Designing an antibody Fv against cystatin B

The target was cystatin B (stefin B) from Archelosauria.

Target sequence: MLCGGASAARPATEETQRIAEQVKAQLEEKEGKTFDVFTAVEFKTQVVAGTNYFIKVHVGNEEFLHLRVFKSLPHENEQLSLHSYQGSKTKHDELAYF

Starting heavy and light chains, each numbered sequentially: VH: QVQLQQSGPDVVRPGVSVKISCKGSGYTSNDYVIHWVKQSHAKSLEWIGVIIVNNGATKYNQKFKGKAAITVDKSSSTAYLELARLTSEDSAIYYCASVDMVANEEYWGQGTSVTVSS VL: DIVLTQSPATLSVTPGDSVSLSCRASQTVDDELHWYQQKSHESPRLLIKYASELDSGIPSRFSGSGSGTDFTLSINSVETEDFGMYFCQQSYSLPVTFGAGTKLELK

Folding the sequences together gives this model.
Amino acid sequence: MLCGGASAARPATEETQRIAEQVKAQLEEKEGKTFDVFTAVEFKTQVVAGTNYFIKVHVGNEEFLHLRVFKSLPHENEQLSLHSYQGSKTKHDELAYF
Amino acid sequence: QVQLQQSGPDVVRPGVSVKISCKGSGYTSNDYVIHWVKQSHAKSLEWIGVIIVNNGATKYNQKFKGKAAITVDKSSSTAYLELARLTSEDSAIYYCASVDMVANEEYWGQGTSVTVSS
Amino acid sequence: DIVLTQSPATLSVTPGDSVSLSCRASQTVDDELHWYQQKSHESPRLLIKYASELDSGIPSRFSGSGSGTDFTLSINSVETEDFGMYFCQQSYSLPVTFGAGTKLELK
């Protein structure tokens, strides 16, 4: 399958957690609060002139967020940026393109 | 159902440029990408690049930078591949393929033959 | 660039045989390895995506397995319409790359 489609959801890896942590400060600024629990639980990838990561993150109290993180190409130093996010998710809400 | 129709075969002299079209039908939104793939006589497939239709962003295989230019006309749902300063090494079948970014569906055009004849 | 090496180059079989086609990546591609069929004078047809997921409308005699660097396409009981070329392709990193193909032909 050529790039541009979103992968199946996969269990988060150590790299998934690292990606989430790299954009955590950006999210906290936008939310106006800090997250003591910030555990990536699953993710999808979408390769498009860089890679979009759709990450389900557990933030405690059975609350989840869906993040969309853009990772630029290697020659652009693989910069990570928080593109957008969705709040008030449950563990049963499926990751989808947003 | 998405269908991709490519322009007809081209027979050209070395040094000229050609522009191949890829007209899509059945798209429900601009949330798709168009890839271009070259297939030479040895059956090898080479990825040329991709365009993200909704914002026009492109990425090229480094091998084709300076050779290929990918564009899209959203109003006609038509993508284009322009090949510059053709040589005999550019003789191949060129395919377009769409990928729906939401539905994860992939569709291929029928291919366009380019023959560079001296 | 990630190099995909397919083996064998050619498989000669009789309808009803079961076969396996190999694809080996020069570095990990996780599960982002896909399989295409191409018949003479046709465009490539996606068979298997993400190592093991059948594309819509693909017969269940096709299956895929593997992860990381070693991948297999299996055809259980080859039918006459299955003859043609088979390519693996990775989407793990740009540029997208293809293997050189395996030809499946009538013995």

All structures and shifts in binding were computed, and none was checked by measurement.

Mutant 1. The changes were heavy H35→Q and light Q89→H. Heavy H35 had packed against target L2 and C3 and hydrogen-bonded to the C3 backbone, while light Q89 had bonded to the target M1 backbone. Bearing both, the binder was predicted to bind much more strongly, and it became the best design so far. The new residues kept those contacts, and light H89 added target L2. Heavy D31, W47 and M101 gained packing on target Y97, C3 and G4, respectively, suggesting a better overall fit.

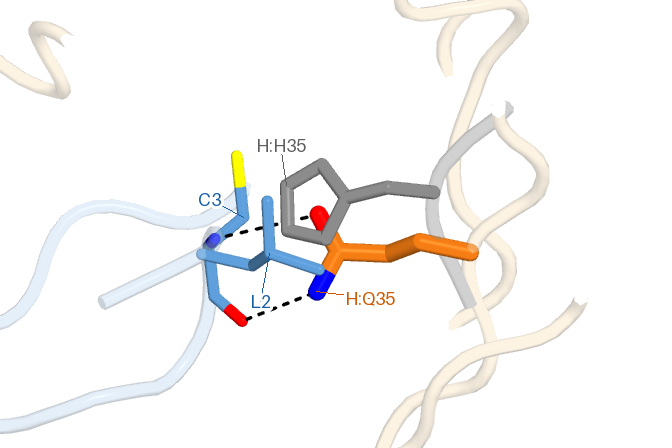
Heavy H35→Q beside target L2 and C3, with the old side chain gray, the new one orange and target residues blue. Only one of the repeated predictions is pictured each time, with dashes for its possible hydrogen bonds; only those that persist from model to model count as bonds in the text.

Mutant 2. Heavy V33→F and E105→Y were combined with light K49→V. Heavy V33 had grazed target C3, G4 and V48, heavy E105 had grazed target M1, and light K49, in the framework, had packed on M1. As a result, predicted affinity fell sharply. No reliable bound structure emerged, so the cause was unclear, though the aromatic rings may have crowded the target's N-terminus.

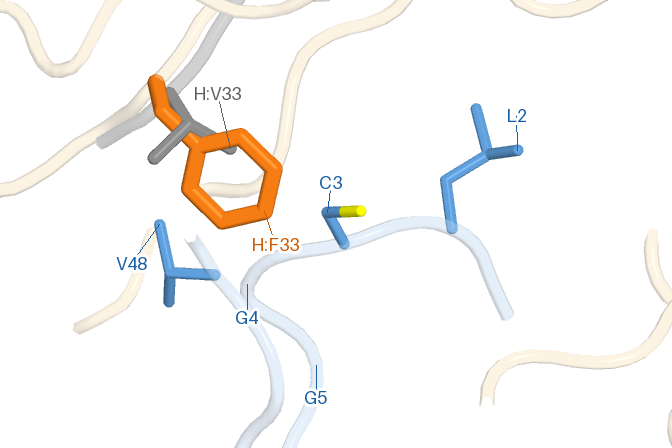
Heavy V33→F, laid onto the earlier design's pose, with target L2, C3, G4, G5 and V48.

Mutant 3. This paired heavy N30→D and G56→D, at positions without lasting target contact, with light E32→N, where the glutamate had brushed target T45 and V47. On this prediction, the changes made binding stronger, and all were carried forward. Neither aspartate engaged the target, and light N32 only skimmed V47. Light S91 replaced light H89 in bonding to the target M1 backbone, but the contacts did not clearly explain the gain.

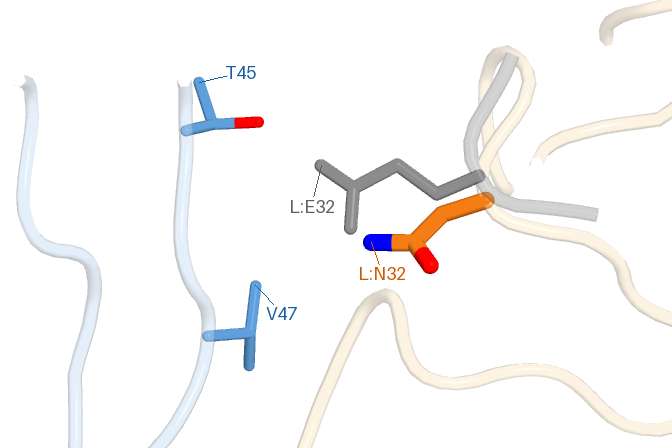
Light E32→N near target T45 and V47.

Mutant 4. Heavy D31→N and I52→Y altered residues that had rested on target Y97 and V48, respectively. Introducing them greatly decreased the predicted affinity. Both contacts survived, and heavy Y52 even added a hydrogen bond to the target A49 backbone. The lost charge or the larger ring could have been costly, but the contacts offered no explanation.

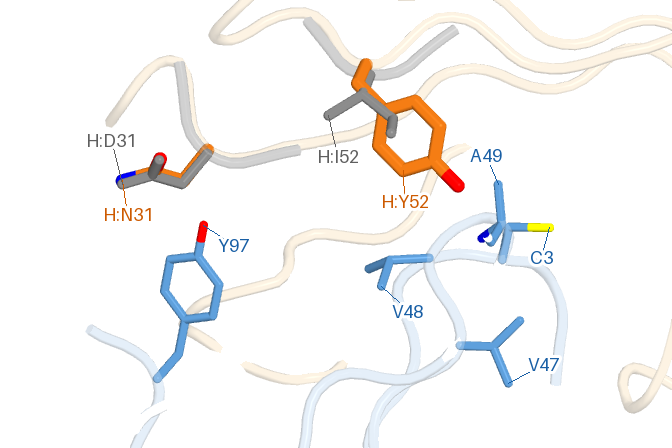
Heavy I52→Y and D31→N with target C3, V47, V48, A49 and Y97.

Mutant 5. The changes were heavy V102→Y, in CDR-H3 against target Y97, and light H89→F, in CDR-L3 against target L2. For this variant, the modelled interface bound worse. Both rings kept those partners and light L94 reached target L73, but light S91 lost its bond to the target M1 backbone. The added bulk may have disturbed the polar groups around the N-terminus.

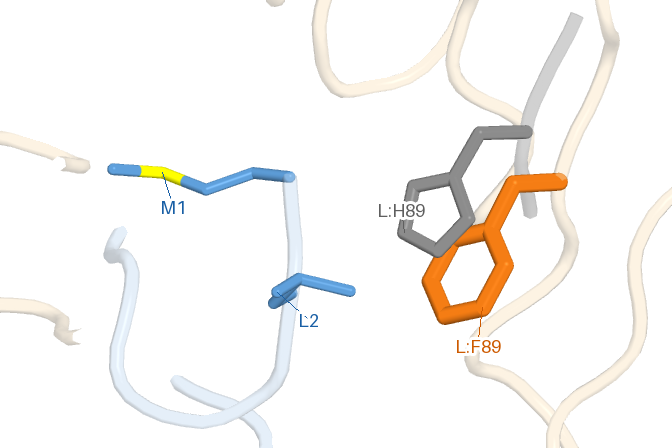
Light H89→F beside target M1 and L2.

Mutant 6. Heavy E106→D came with light Y50→F. Heavy E106 had packed on target M1 and L2 and bonded to the L2 backbone; light Y50 had packed on target A6 and S7 and bonded to the G5 backbone. Under these changes, predicted affinity went down. Heavy D106 scarcely reached M1, and light F50 lay along G5 to S7 without a hydrogen bond. Shortening the acid and removing the hydroxyl each erased a backbone bond, which probably explained the loss.

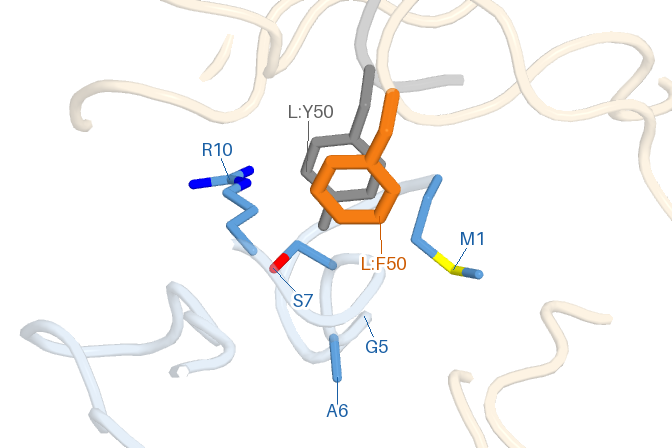
Light Y50→F with target M1, G5, A6, S7 and R10.

Mutant 7. Heavy M101→N and V102→L changed neighbors in CDR-H3 that had both touched target Y97, with heavy M101 also covering target G4. With these substitutions, the binder was expected to bind far less strongly. The complex could not be modelled with confidence. A short polar asparagine may have been a poor replacement for methionine's flexible, nonpolar surface, although the leucine could also have contributed.

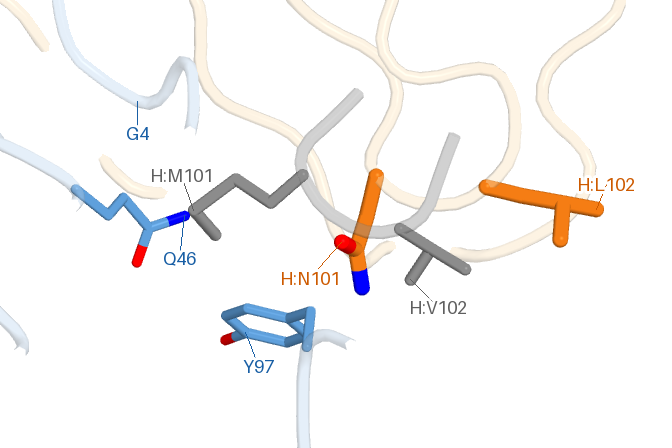
Heavy M101→N and V102→L, laid onto the earlier design's pose, with target G4, Q46 and Y97.

Mutant 8. Heavy A97→T replaced a residue barely in reach of target L2, and light Y50→R replaced the ring lying along target G5 to S7. Computed affinity dropped steeply as a result. Heavy T97 packed on L2, but light R50 retained only S7 and brought its positive charge close to target R10. Repulsion and the missing G5 bond were plausible causes, and light S91 also lost its bond to target M1.

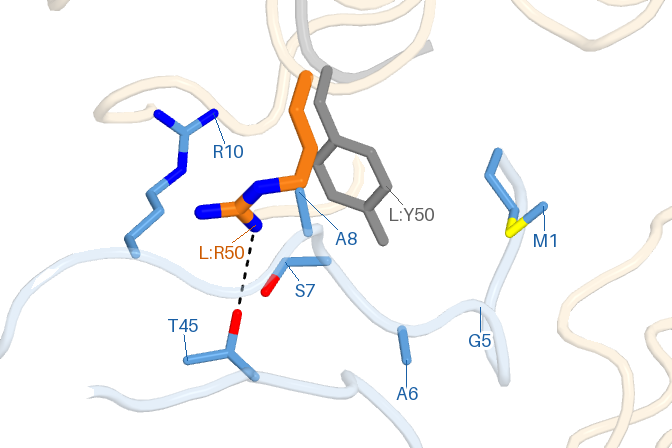
Light Y50→R with target M1, G5, A6, S7, A8, R10 and T45.

Mutant 9. Heavy E106→I was joined by light H34→I and K49→V. All the old residues had packed on target M1; heavy E106 had also bonded to the target L2 backbone, and light H34 to that of M1. The prediction was that binding would be much weaker. The isoleucines preserved packing but made neither bond, and light V49 hardly touched M1. Although M1 and L2 have hydrophobic side chains, their backbone apparently needed polar partners.

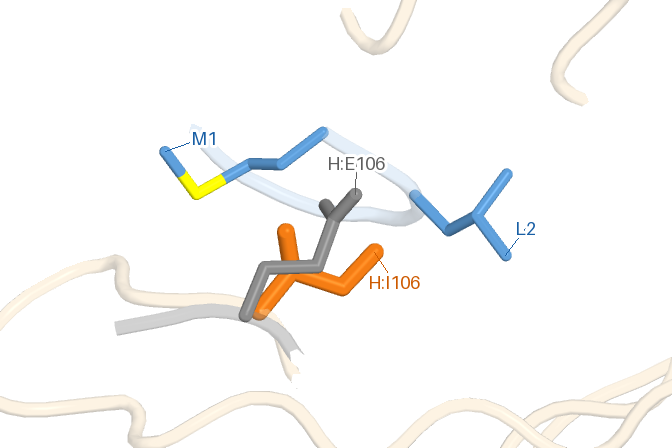
Heavy E106→I beside target M1 and L2, with the old binder laid onto the new pose.

Mutant 10. Heavy N104→V and light S91→Y were made together. Heavy N104 had packed on target M1 and A6 and bonded to the A6 backbone, and light S91 had bonded to the M1 backbone. Introducing the pair markedly lowered the predicted affinity. Heavy V104 lost the A6 bond. Light Y91 spread over target M1 to C3 and V47 and bonded to the G5 backbone, but heavy E106 stopped packing on M1 and L2, and heavy M101 on G4. The ring's new contacts seemed to come at the expense of existing ones.

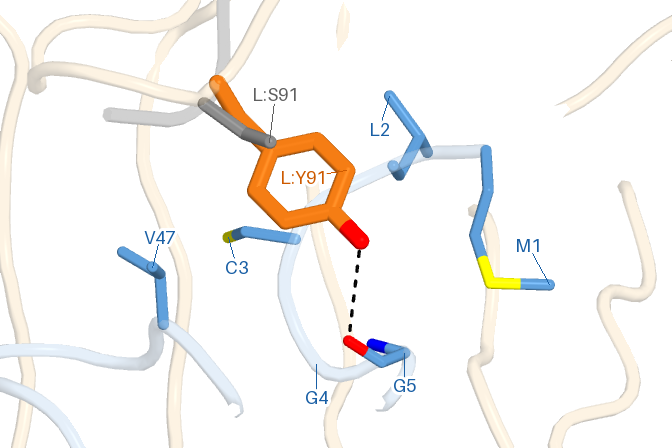
Light S91→Y with target M1, L2, C3, G4, G5 and V47.

Mutant 11. Heavy Q35→H and light H89→Q restored starting residues, alongside heavy E106→M. All three positions had touched target L2, with heavy Q35 bonding to the target C3 backbone and heavy E106 to that of L2. This variant's interface was predicted to bind far worse. Heavy H35 kept the same contacts, and light Q89 bonded to the backbone of target M1 and L2, while light S91 lost its M1 bond. Heavy M106 packed like the glutamate without its hydrogen bond, a likely cost, though the return to heavy H35 may also have mattered.

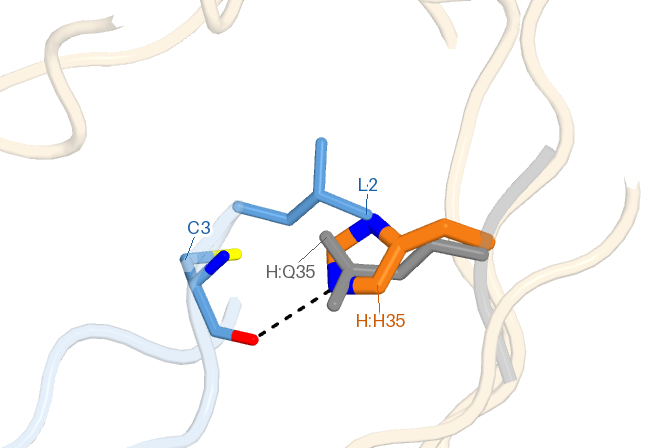
Heavy Q35→H beside target L2 and C3.

Mutant 12. Light H89→Q, at the position packing on target L2, was now paired with heavy A57→V, a CDR-H2 position with no stable contact. Under this pair, predicted affinity went up, and the mutant became the best design so far. Light Q89 kept L2 and bonded to the target M1 backbone, while heavy V57 only brushed target A49. Target C3 lost light V96 but gained packing from heavy V50 and light L94 and a backbone bond from light S91. The N-terminus may have been better seated, and light Q89 looked less likely to have caused the loss in mutant 11.

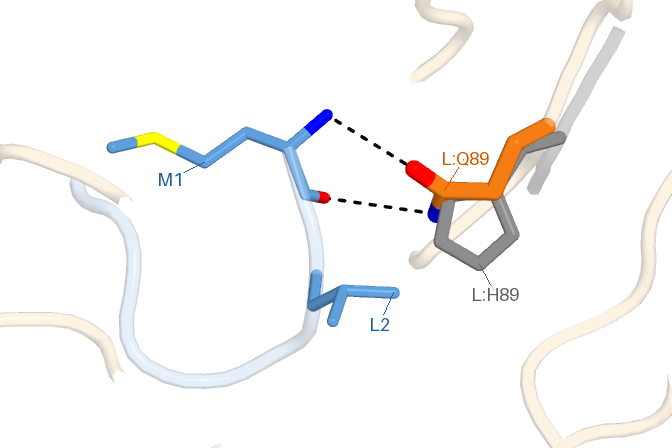
Light H89→Q beside target M1 and L2.

Mutant 13. Heavy V50→I and M101→I changed residues that had packed on target C3 and on target G4 and Y97, respectively. Bearing them, the binder was computed to bind much less strongly. Heavy I50 barely met C3, and heavy I101 kept only Y97. Heavy D31, heavy K59 and light Q89 also lost packing. Together with mutant 7, this hinted that heavy position 101 needed methionine's unbranched reach.

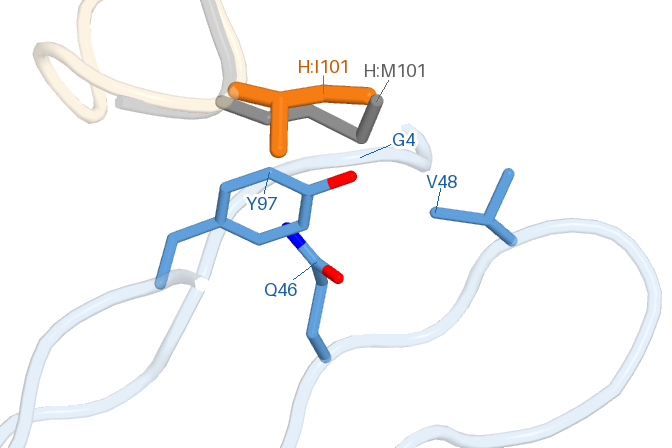
Heavy M101→I with target G4, Q46, V48 and Y97.

Mutant 14. Heavy K59→L accompanied light H34→V. Heavy K59 had packed on target A49 and L73 and formed a salt bridge with target E76; light H34 had packed on target M1 and bonded to its backbone. Predicted affinity decreased as a result. Heavy L59 retained only A49, light V34 retained only packing, and light Y36 and S91 lost backbone bonds to target M1 and C3, respectively. Either the lost charge pair or the thinner hydrogen-bond network could have been responsible.

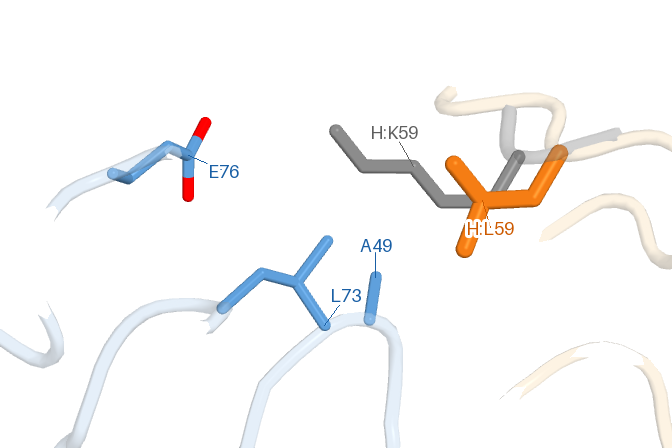
Heavy K59→L with target A49, L73 and E76.

Mutant 15. Heavy E106→F and light Q89→V replaced residues that had packed on target L2 and bonded to the backbone of target L2 and M1, respectively. On this prediction, binding would be weaker. Heavy F106 packed only on M1, and light V89 scarcely touched either residue. New packing elsewhere, including light F98 on L2, apparently did not make up for the missing bonds.

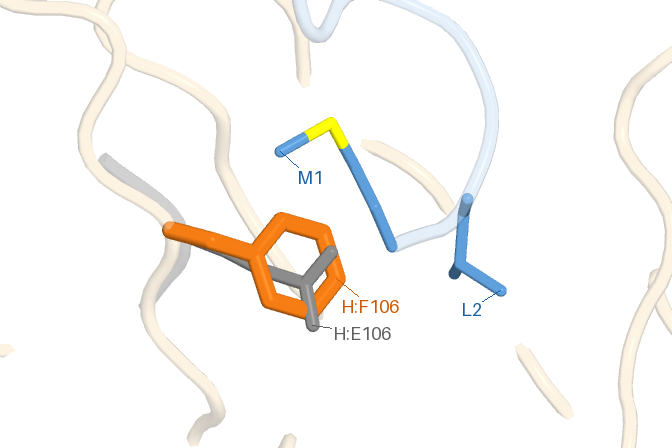
Heavy E106→F beside target M1 and L2.

The best design overall was mutant 12, with a confidently modelled interface and far stronger predicted binding than the start. It carried heavy N30→D, H35→Q, G56→D and A57→V and light E32→N, with light position 89 back at glutamine.

Final sequences: VH: QVQLQQSGPDVVRPGVSVKISCKGSGYTSDDYVIQWVKQSHAKSLEWIGVIIVNNDVTKYNQKFKGKAAITVDKSSSTAYLELARLTSEDSAIYYCASVDMVANEEYWGQGTSVTVSS VL: DIVLTQSPATLSVTPGDSVSLSCRASQTVDDNLHWYQQKSHESPRLLIKYASELDSGIPSRFSGSGSGTDFTLSINSVETEDFGMYFCQQSYSLPVTFGAGTKLELK

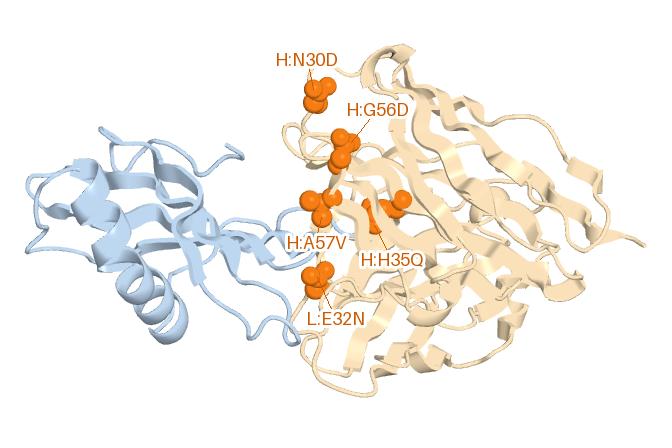
The final complex, with the target pale blue, the binder pale orange and side chains that differ from the start as orange spheres.

No change was tested alone, so preferences at single positions remained inferences. The predictions favored enclosing the target's N-terminal stretch, M1 to S7, with packing around its side chains and polar partners for its backbone. Those partners were light H34, Y36, Q89 and S91 for M1, heavy E106 and light Y36 for L2, heavy Q35 and light S91 for C3, light Y50 for G5, and heavy N104 for A6. Every mutant that replaced heavy E106 lost that position's bond to L2 and fared worse.

Around this core, the models favored modest nonpolar side chains: heavy V50 on target C3, heavy I52 on target V48, heavy M101 on target G4 and Y97, and heavy V102 on Y97. Complementary charges completed the interface, with heavy K59 facing target E76 and light D31 facing target R10. The predictions argued against trading backbone hydrogen bonds for hydrophobic packing, adding aromatic bulk around the N-terminus, and placing a positive charge near target R10.